The target is an alpha-2,8-polysialyltransferase family protein from Escherichia coli.

Target sequence: SVKSSTRIENVIHKYSITRDDIIYANQKYLIEHTLFADSLISILLRIDKPDNARIFIKPHPKEPKKNINAIQKAIKKAKCRDIILITEPDFLIEPVIKKAKIKHLIGLTSSSLVYAPLVSKRCQSYSIAPLMIKLCDNDKSQKGINTLRLHFDILKNFDNVKILSDDITSPSLHDKRIFLGE

Starting minibinder: NDPNSPYSYKNMKKTIKKIVKDYAAAGQSEKSIQQGIAFAELLFIHQNDGDSPELVKQFKELVAYGEKLIAEQ

The two are predicted to dock like this:
């Protein structure tokens, strides 16, 4: 609709989103919010990208304030200038991907990962769920980790979503850059 | 969660049943039907808030329902 199209254009303009930027679509799991946020930022920092490209974090539409605060704190702690939290949680990501010609969408198990390459052939979708599971595995977060694992099992049914994981045969290379294809 | 939501457990079961029926009538492959079901399951996750014990239970039941419908094809 006209209202929806105008909102999408406003988000792209406000954040100056370009085709070289990367979008991460967040989801909520019962994982301690500080651990989740720190783990997320550590993974996103490993993403290989052009120097002037940014990673935009789109919160869940109903993201709790504590989760937002934890993400902001993790970004500040990392002293990174190229990971940016979008404050508008109530827009559809797929129209942004299409209009801004986004090439890379990252998430955990979101249906947007499946839908984005269907609406924009230039967009590749990536799941970092295995990396998040590995970093967030502790006794207090087991419910959330188990749920994330269950959801990931469904996501694996789609061949248009690439799975990003560590090379198990080289565990000493935890700081390895993550290369996005094509 | 709102039981009248189009993304409620009850309505998502109806959606999955409709996907199977419509895709089968259109001559779609089993793989296409499975992917349609999987998408609806992911949509249930995406549109419902949190991962409370009740939502986790409903999700497992939704997955089992989709598997049953495929087996009945």
């Amino acid at each position: 609709s006209v209202k929806s199209s105008t909102r999408i254009e406003n988000v792209i303009h406000k954040y100056s989103i370009t085709r070289d930027d990367i979008i991460y679509a967040n989801q909520k799991y019962l994982i301690e919010h500080t651990l989740f946020a720190d783990s997320l930022i550590s993974i996103l920092l490993r993403i290989d990208k052009p120097d002037n490209a940014r990673i935009f974090i789109k919160p869940h539409p109903k993201e709790p304030k504590k989760n937002i605060n934890a993400i902001q704190k993790a970004i500040k702690k990392a002293k990174c200038r190229d990971i940016i939290l979008i404050t508008e949680p109530d827009f559809l990501i797929e129209p942004v991907i299409k209009k801004a010609k986004i090439k890379h969408l990252i998430g955990l198990t979101s249906s947007s990962l499946v839908y984005a390459p269907l609406v924009s052939k230039r967009c590749q979708s990536y799941s970092i769920a295995p990396l998040m599971i590995k970093l967030c595995d502790n006794d207090k977060s087991q419910k959330g980790i188990n749920t994330l694992r269950l959801h990931f099992d469904i996501l694996k049914n789609f061949d248009n979503v690439k799975i990003l994981s560590d090379d198990i045969t080289s565990p000493s290379l935890h700081d390895k850059r993550i290369f996005l294809g094509e | 969660n709102d039981p009248n939501s189009p993304y409620s457990y009850k309505n998502m079961k109806k959606t999955i049943k409709k996907i199977v029926k419509d895709y089968a009538a259109a001559g779609q492959s089993e793989k296409s039907i499975q992917q349609g079901i999987a998408f609806a399951e992911l949509l249930f996750i995406h549109q419902n808030d949190g991962d409370s014990p009740e939502l986790v239970k409903q999700f497992k039941e939704l997955v089992a329902y989709g598997e049953k419908l495929i087996a009945e094809q």

Every structure and outcome here is a model's prediction, not an experimental result.

## Step 1: H46E

Problem: The binder's His46, in helix 2, only grazes the target's Ser110, Ser111 and Ser112. With H46E, is predicted binding increased, decreased or unchanged?

Solution: Increased, and this variant becomes the current lead. Glu46 hydrogen-bonds to Ser110 and Ser111, including the latter's backbone. A carboxylate probably suits these hydroxyl and amide donors. Elsewhere, binder Ala38 gains contact with target Asn157, while binder Leu42 loses target Leu155.

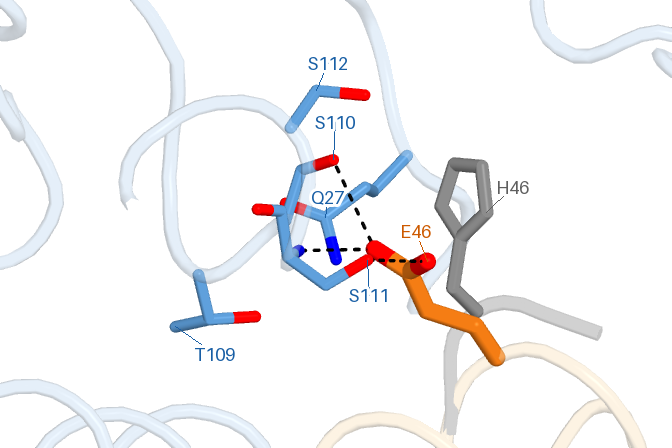
H46E beside target Gln27 and Thr109 to Ser112, with the old side chain gray, the new one orange and target residues blue. The close-ups each come from a single predicted structure, whose polar contacts are dashed; the text goes by what most predictions agree on, which may be fewer bonds.

## Step 2: L42R+I45T

Problem: In binder helix 2, Leu42 rests against target Ser111, Ile154 and Phe158, and Ile45 against target His151. How would you characterise the impact of L42R+I45T on the bound state?

Solution: The modelled complex is greatly destabilised, so the lead stays. The variant cannot be placed reliably, leaving its contacts unknown. Burying arginine among nonpolar groups may be costly, but neither change is tested alone.

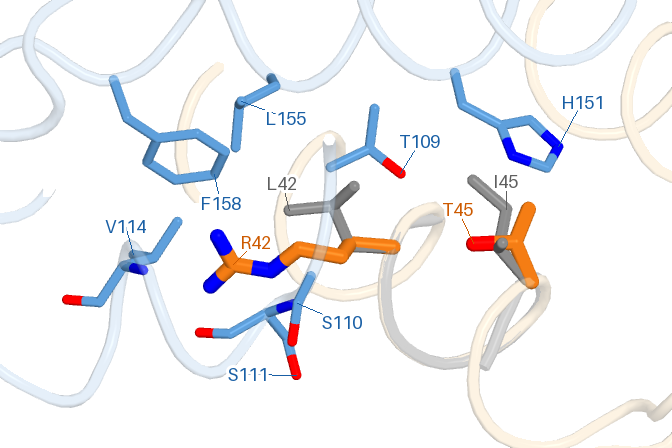
L42R+I45T overlaid on the lead's pose, near target Ser111, His151 and Phe158.

## Step 3: A38V+I45E

Problem: Binder Ala38, also in helix 2, meets target Asn157 and Phe158, while Ile45 meets target His151. Does A38V+I45E compromise binding?

Solution: Yes, predicted binding suffers badly, and the pair is dropped. No dependable binding geometry emerges. Valine could crowd a tight spot, or glutamate could be poorly solvated at the interface.

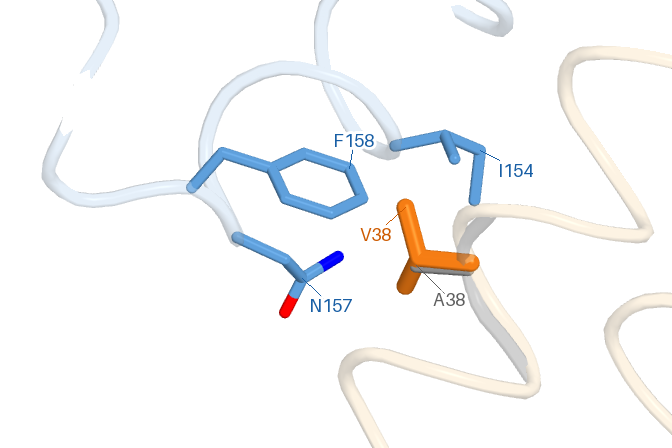
A38V overlaid on the lead's pose, near target Ile154, Asn157 and Phe158.

## Step 4: F39Y

Problem: Phe39 in binder helix 2 lies against target Ser111, Val114 and Phe158. Would you expect the F39Y variant to bind more tightly or more loosely than the current lead?

Solution: Neither; it is predicted to bind about as well, and Phe39 stays. Tyrosine keeps the same partners, so its hydroxyl seems to add little.

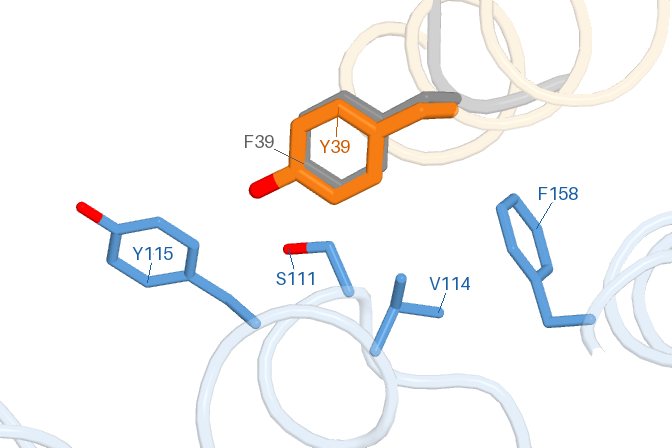
F39Y among target Ser111, Val114, Tyr115 and Phe158.

## Step 5: F59L

Problem: Phe59 in binder helix 3 contacts target Leu150, His151 and Ile154. Does F59L increase binding, decrease it or leave it unchanged?

Solution: Predicted binding increases greatly, and F59L is carried forward. Leu59 keeps Leu150 and Ile154 but gives up His151. The smaller side chain may fit this nonpolar patch more comfortably than a rigid ring.

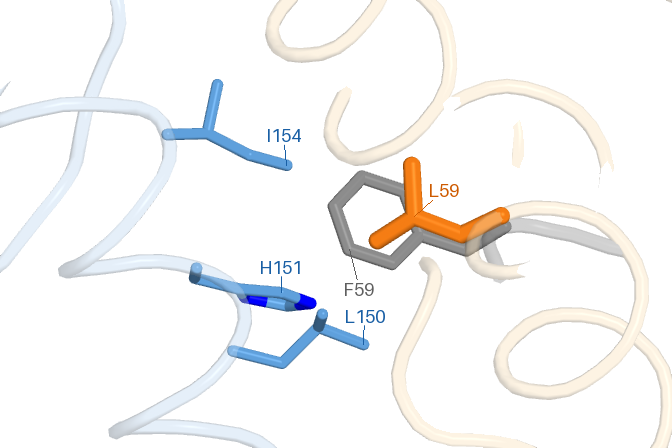
F59L facing target Leu150, His151 and Ile154.

## Step 6: A38Y+V56W

Problem: Binder Ala38 sits against target Asn157 and Phe158, and Val56, in helix 3, against target Thr147. What is the impact of A38Y+V56W on the bound state?

Solution: It is strongly destabilised in the model, and neither change is kept. Tyr38 retains both partners, while Trp56 spreads over target Asn146, Thr147 and Leu150 and hydrogen-bonds to Thr147. The added contacts do not explain the loss; perhaps the bulk keeps the helices from seating well.

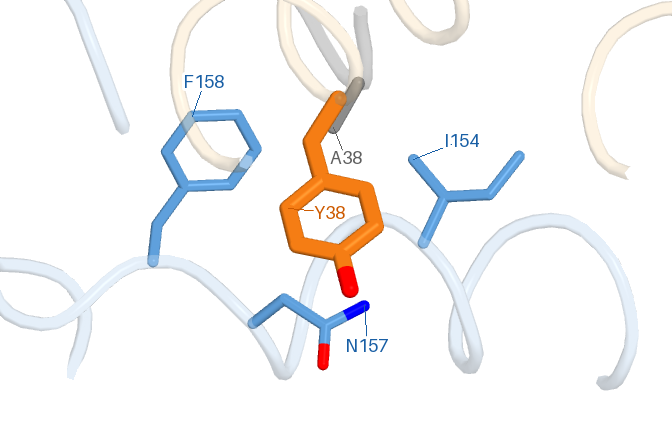
A38Y beside target Ile154, Asn157 and Phe158.

## Step 7: K31T+P53Q

Problem: Lys31 in binder helix 2 forms a salt bridge with target Asp159, and Pro53 in helix 3 brushes target Lys143. Can you tell whether K31T+P53Q compromises binding?

Solution: It does, severely, according to the prediction, so the lead stands. Thr31 scarcely reaches Asp159, and Gln53 has no lasting target contact. The lost charge pair is a plausible cause, though replacing proline may also matter.

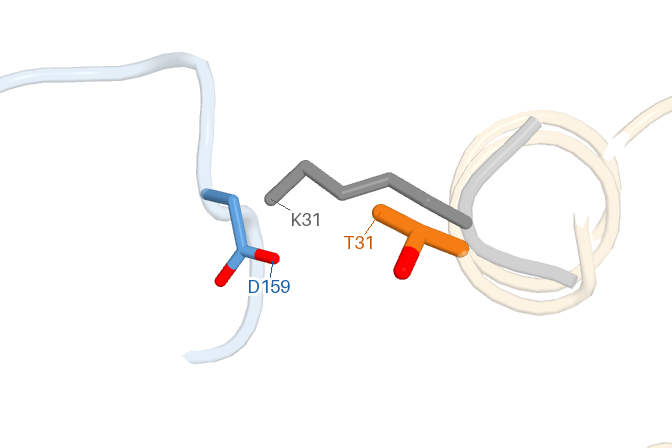
K31T near target Asp159, with the old binder overlaid on the new pose.

## Step 8: E46L

Problem: Binder Glu46 hydrogen-bonds to target Ser110 and Ser111. Would you say the E46L variant binds more tightly or more loosely than the current lead?

Solution: Far more loosely, as modelled, so Glu46 remains. Leu46 only skims Ser111. Its side chain cannot hydrogen-bond, which supports the idea that these serines favor a polar acceptor.

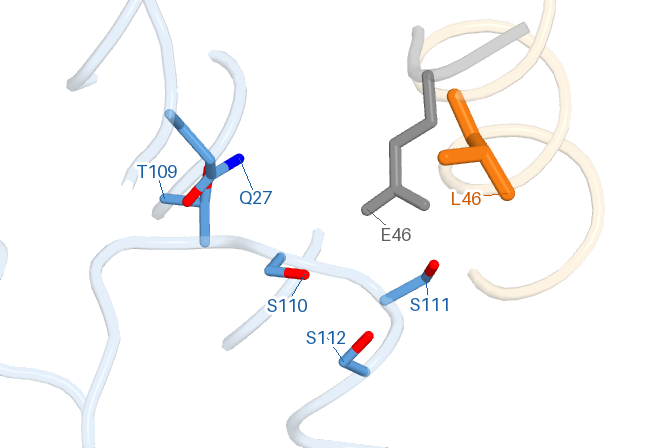
E46L beside target Gln27 and Thr109 to Ser112.

## Step 9: K31N+Q35N

Problem: Binder Lys31 pairs with target Asp159. One turn along, Gln35 hydrogen-bonds to the backbone of target Asn157 and leans on Phe158. How would you classify the effect of K31N+Q35N on binding?

Solution: As a large predicted decrease, and the pair is discarded. Asn31 makes no persistent target contact, and Asn35 hardly meets Asn157 or Phe158. Asparagine appears too short to maintain either link.

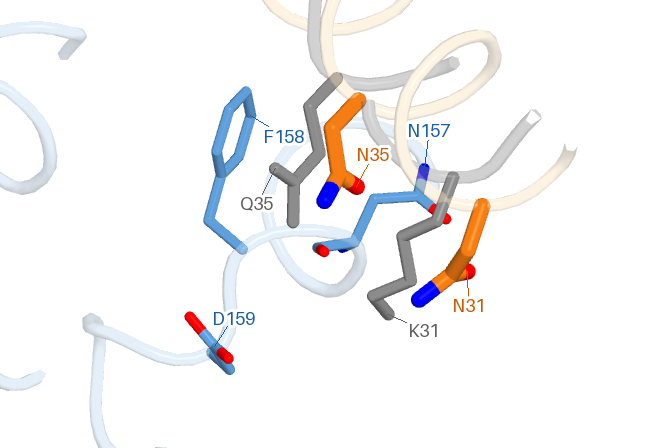
K31N+Q35N near target Asn157, Phe158 and Asp159.

## Step 10: E41L+V63I

Problem: The binder's Glu41, in helix 2, and Val63, in helix 3, both touch target Ile154. How does E41L+V63I affect the bound state?

Solution: The computed complex is stabilised, and both changes join the lead. Leu41 keeps Ile154, and Ile63 reaches target Leu150 as well, although binder Leu42 loses target Phe158. Together they probably give Ile154 more suitable, nonpolar surroundings.

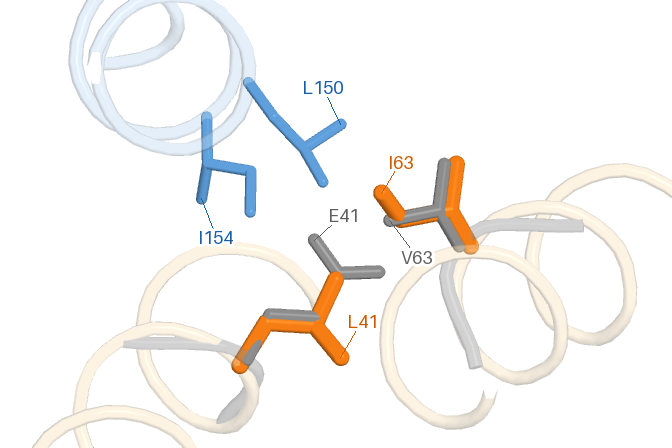
E41L+V63I around target Leu150 and Ile154.

## Step 11: Q34R+L55V

Problem: Gln34 in binder helix 2 grazes target Asn157, while Leu55 in helix 3 has no regular target partner. Does Q34R+L55V compromise binding?

Solution: It doesn't; it strengthens predicted binding and gives the new lead. Arg34 still only grazes Asn157, and Val55 gains no partner. However, the binder's loop residue Asp51 now forms a salt bridge with target Lys28, so the benefit may be indirect. Neither change can be credited alone.

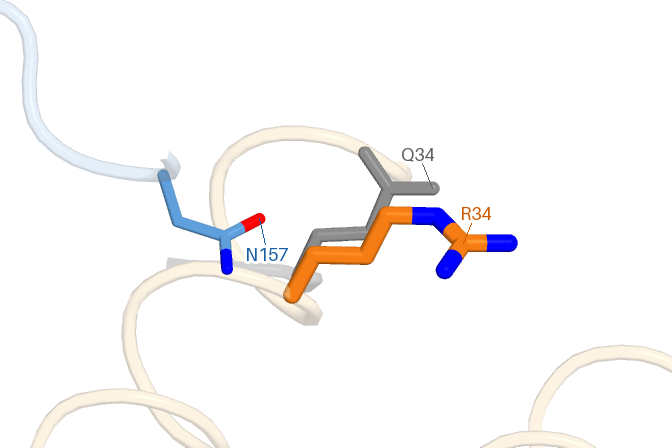
Q34R beside target Asn157.

## Step 12: F39I+V56N

Problem: Binder Phe39 contacts target Ser111, Val114 and Phe158, and binder Val56 contacts target Thr147. Would you expect tighter or looser binding from F39I+V56N?

Solution: Neither; modelled binding is similar, and the lead is retained. Ile39 trades Ser111 for target Tyr115, while Asn56 keeps Thr147 and hydrogen-bonds to target His151. Binder Asp51 loses its salt bridge and Ile63 its contact with target Leu150, so gains and losses may cancel.

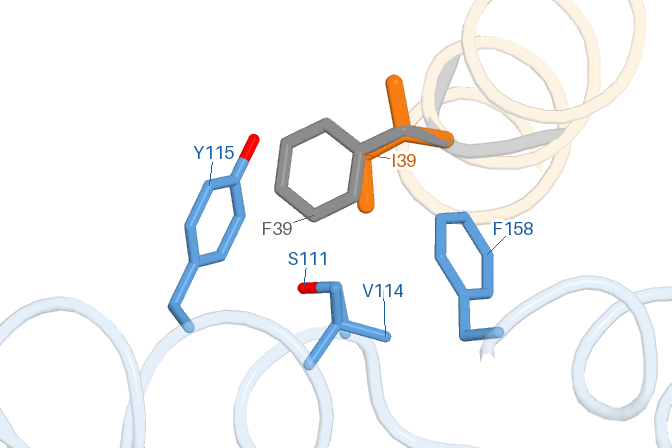
F39I among target Ser111, Val114, Tyr115 and Phe158.

## Step 13: I63V

Problem: Binder Ile63 rests on target Leu150 and Ile154. With I63V, is binding increased, decreased or unchanged?

Solution: Essentially unchanged in the prediction, so Ile63 stays. Val63 only just reaches Ile154. Since this reversal costs little, Leu41 probably supplies most of the gain in step 10.

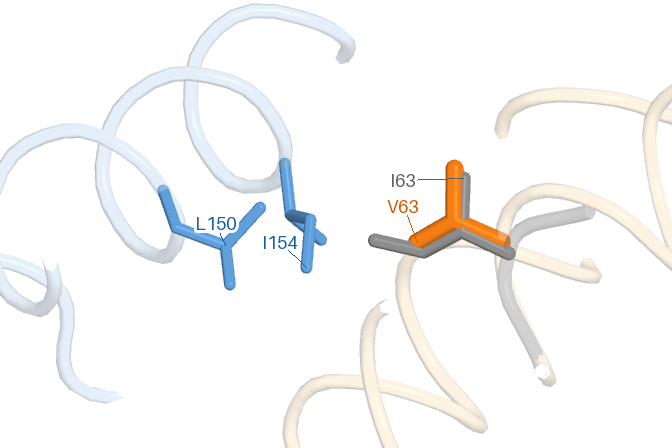
I63V facing target Leu150 and Ile154.

## Step 14: I45S

Problem: Binder Ile45 lies against target His151. How would you characterise the impact of I45S on the bound state?

Solution: The predicted bound state is about as stable, and Ile45 is retained. Ser45 makes only glancing contact with His151, suggesting that this packing is dispensable. That casts suspicion on L42R and A38V in steps 2 and 3, though threonine and glutamate need not behave like serine.

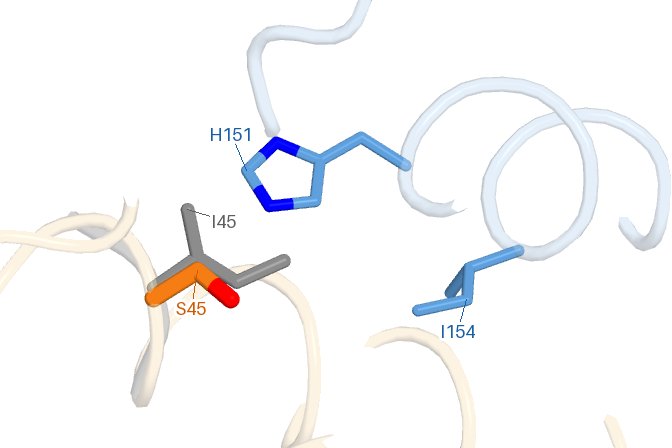
I45S near target His151 and Ile154.

## Step 15: E61K

Problem: Glu61 in binder helix 3 has no consistent target contact. Does E61K compromise binding?

Solution: No, computed binding is about the same, and the lead holds. Lys61 also lacks a target partner, which likely explains why reversing the charge matters little.

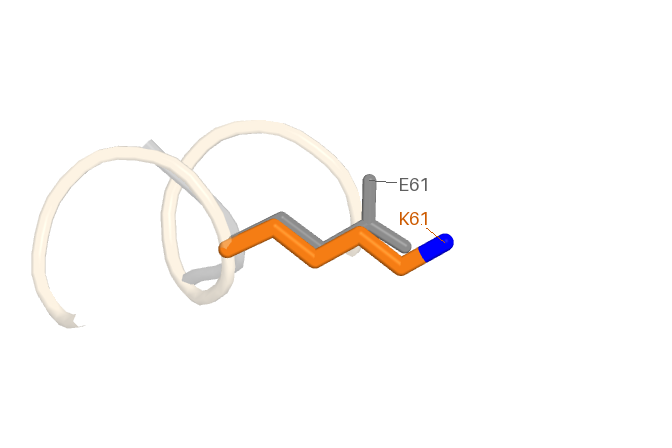
E61K, with no target residue close enough to draw.

## Step 16: N1D

Problem: Asn1, in the binder's opening loop, makes no sustained contact with the target. Would the N1D variant bind more tightly or more loosely than the current lead?

Solution: Neither; predicted affinity is similar, and Asn1 stays. Asp1 does not engage the target either, so its charge presumably contributes little.

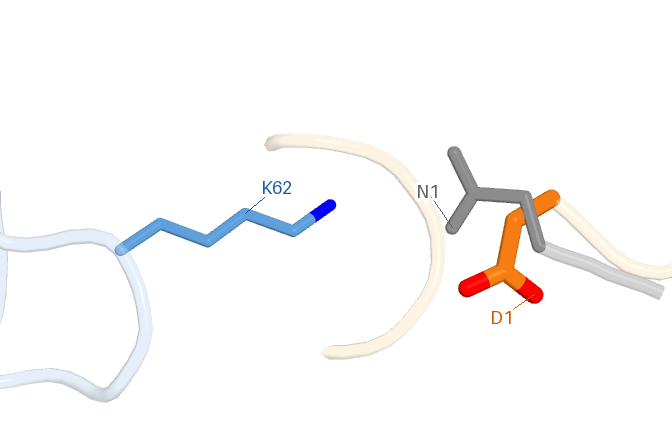
N1D with target Lys62.

## Step 17: F39Y

Problem: In the current lead, Phe39 still meets target Ser111, Val114 and Phe158. In this background, does F39Y increase binding, decrease it or leave it unchanged?

Solution: Predicted binding is roughly unchanged, and Phe39 is kept. Tyr39 meets the same residues, again suggesting that packing matters more here than the hydroxyl.

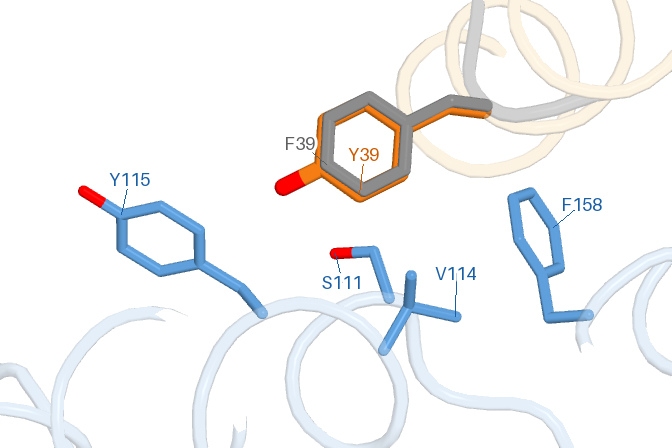
F39Y beside target Ser111, Val114, Tyr115 and Phe158.

## What the predictions favor

The best design is the lead from step 11, carrying Q34R+E41L+H46E+L55V+F59L+V63I. It ranks far above the start, and its interface is predicted with confidence.

Final sequence: NDPNSPYSYKNMKKTIKKIVKDYAAAGQSEKSIRQGIAFALLLFIEQNDGDSPEVVKQLKELIAYGEKLIAEQ

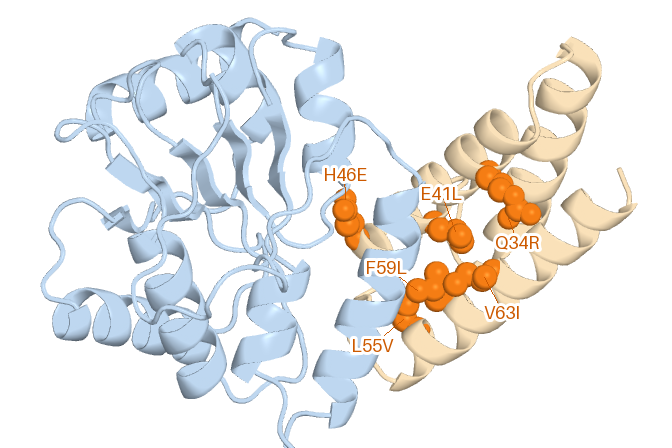
The final complex, with the target pale blue, the binder pale orange and side chains that differ from the start as orange spheres.

The predictions favor a nonpolar centre, with binder leucines at 41, 42 and 59 gathered around target Ile154. At 59, which also meets target Leu150, leucine does much better than phenylalanine. Binder Ala38 and Phe39 cover target Phe158. Some positions are forgiving: 39 accepts tyrosine, 45 serine and 63 valine.

Around this centre, the predictions favor polar side chains long enough to reach their partners. The binder's Glu46 bonds to target Ser111, Gln35 to the backbone of target Asn157, and Lys31 to target Asp159, while Asp49 and Asp51 pair with target Lys28.

The clearest thing to avoid is leucine in place of the binder's Glu46. Paired changes also argue, less directly, against shortening residues 31 and 35, placing arginine at 42, and adding bulk at 38 and 56, even when that bulk brings extra contacts.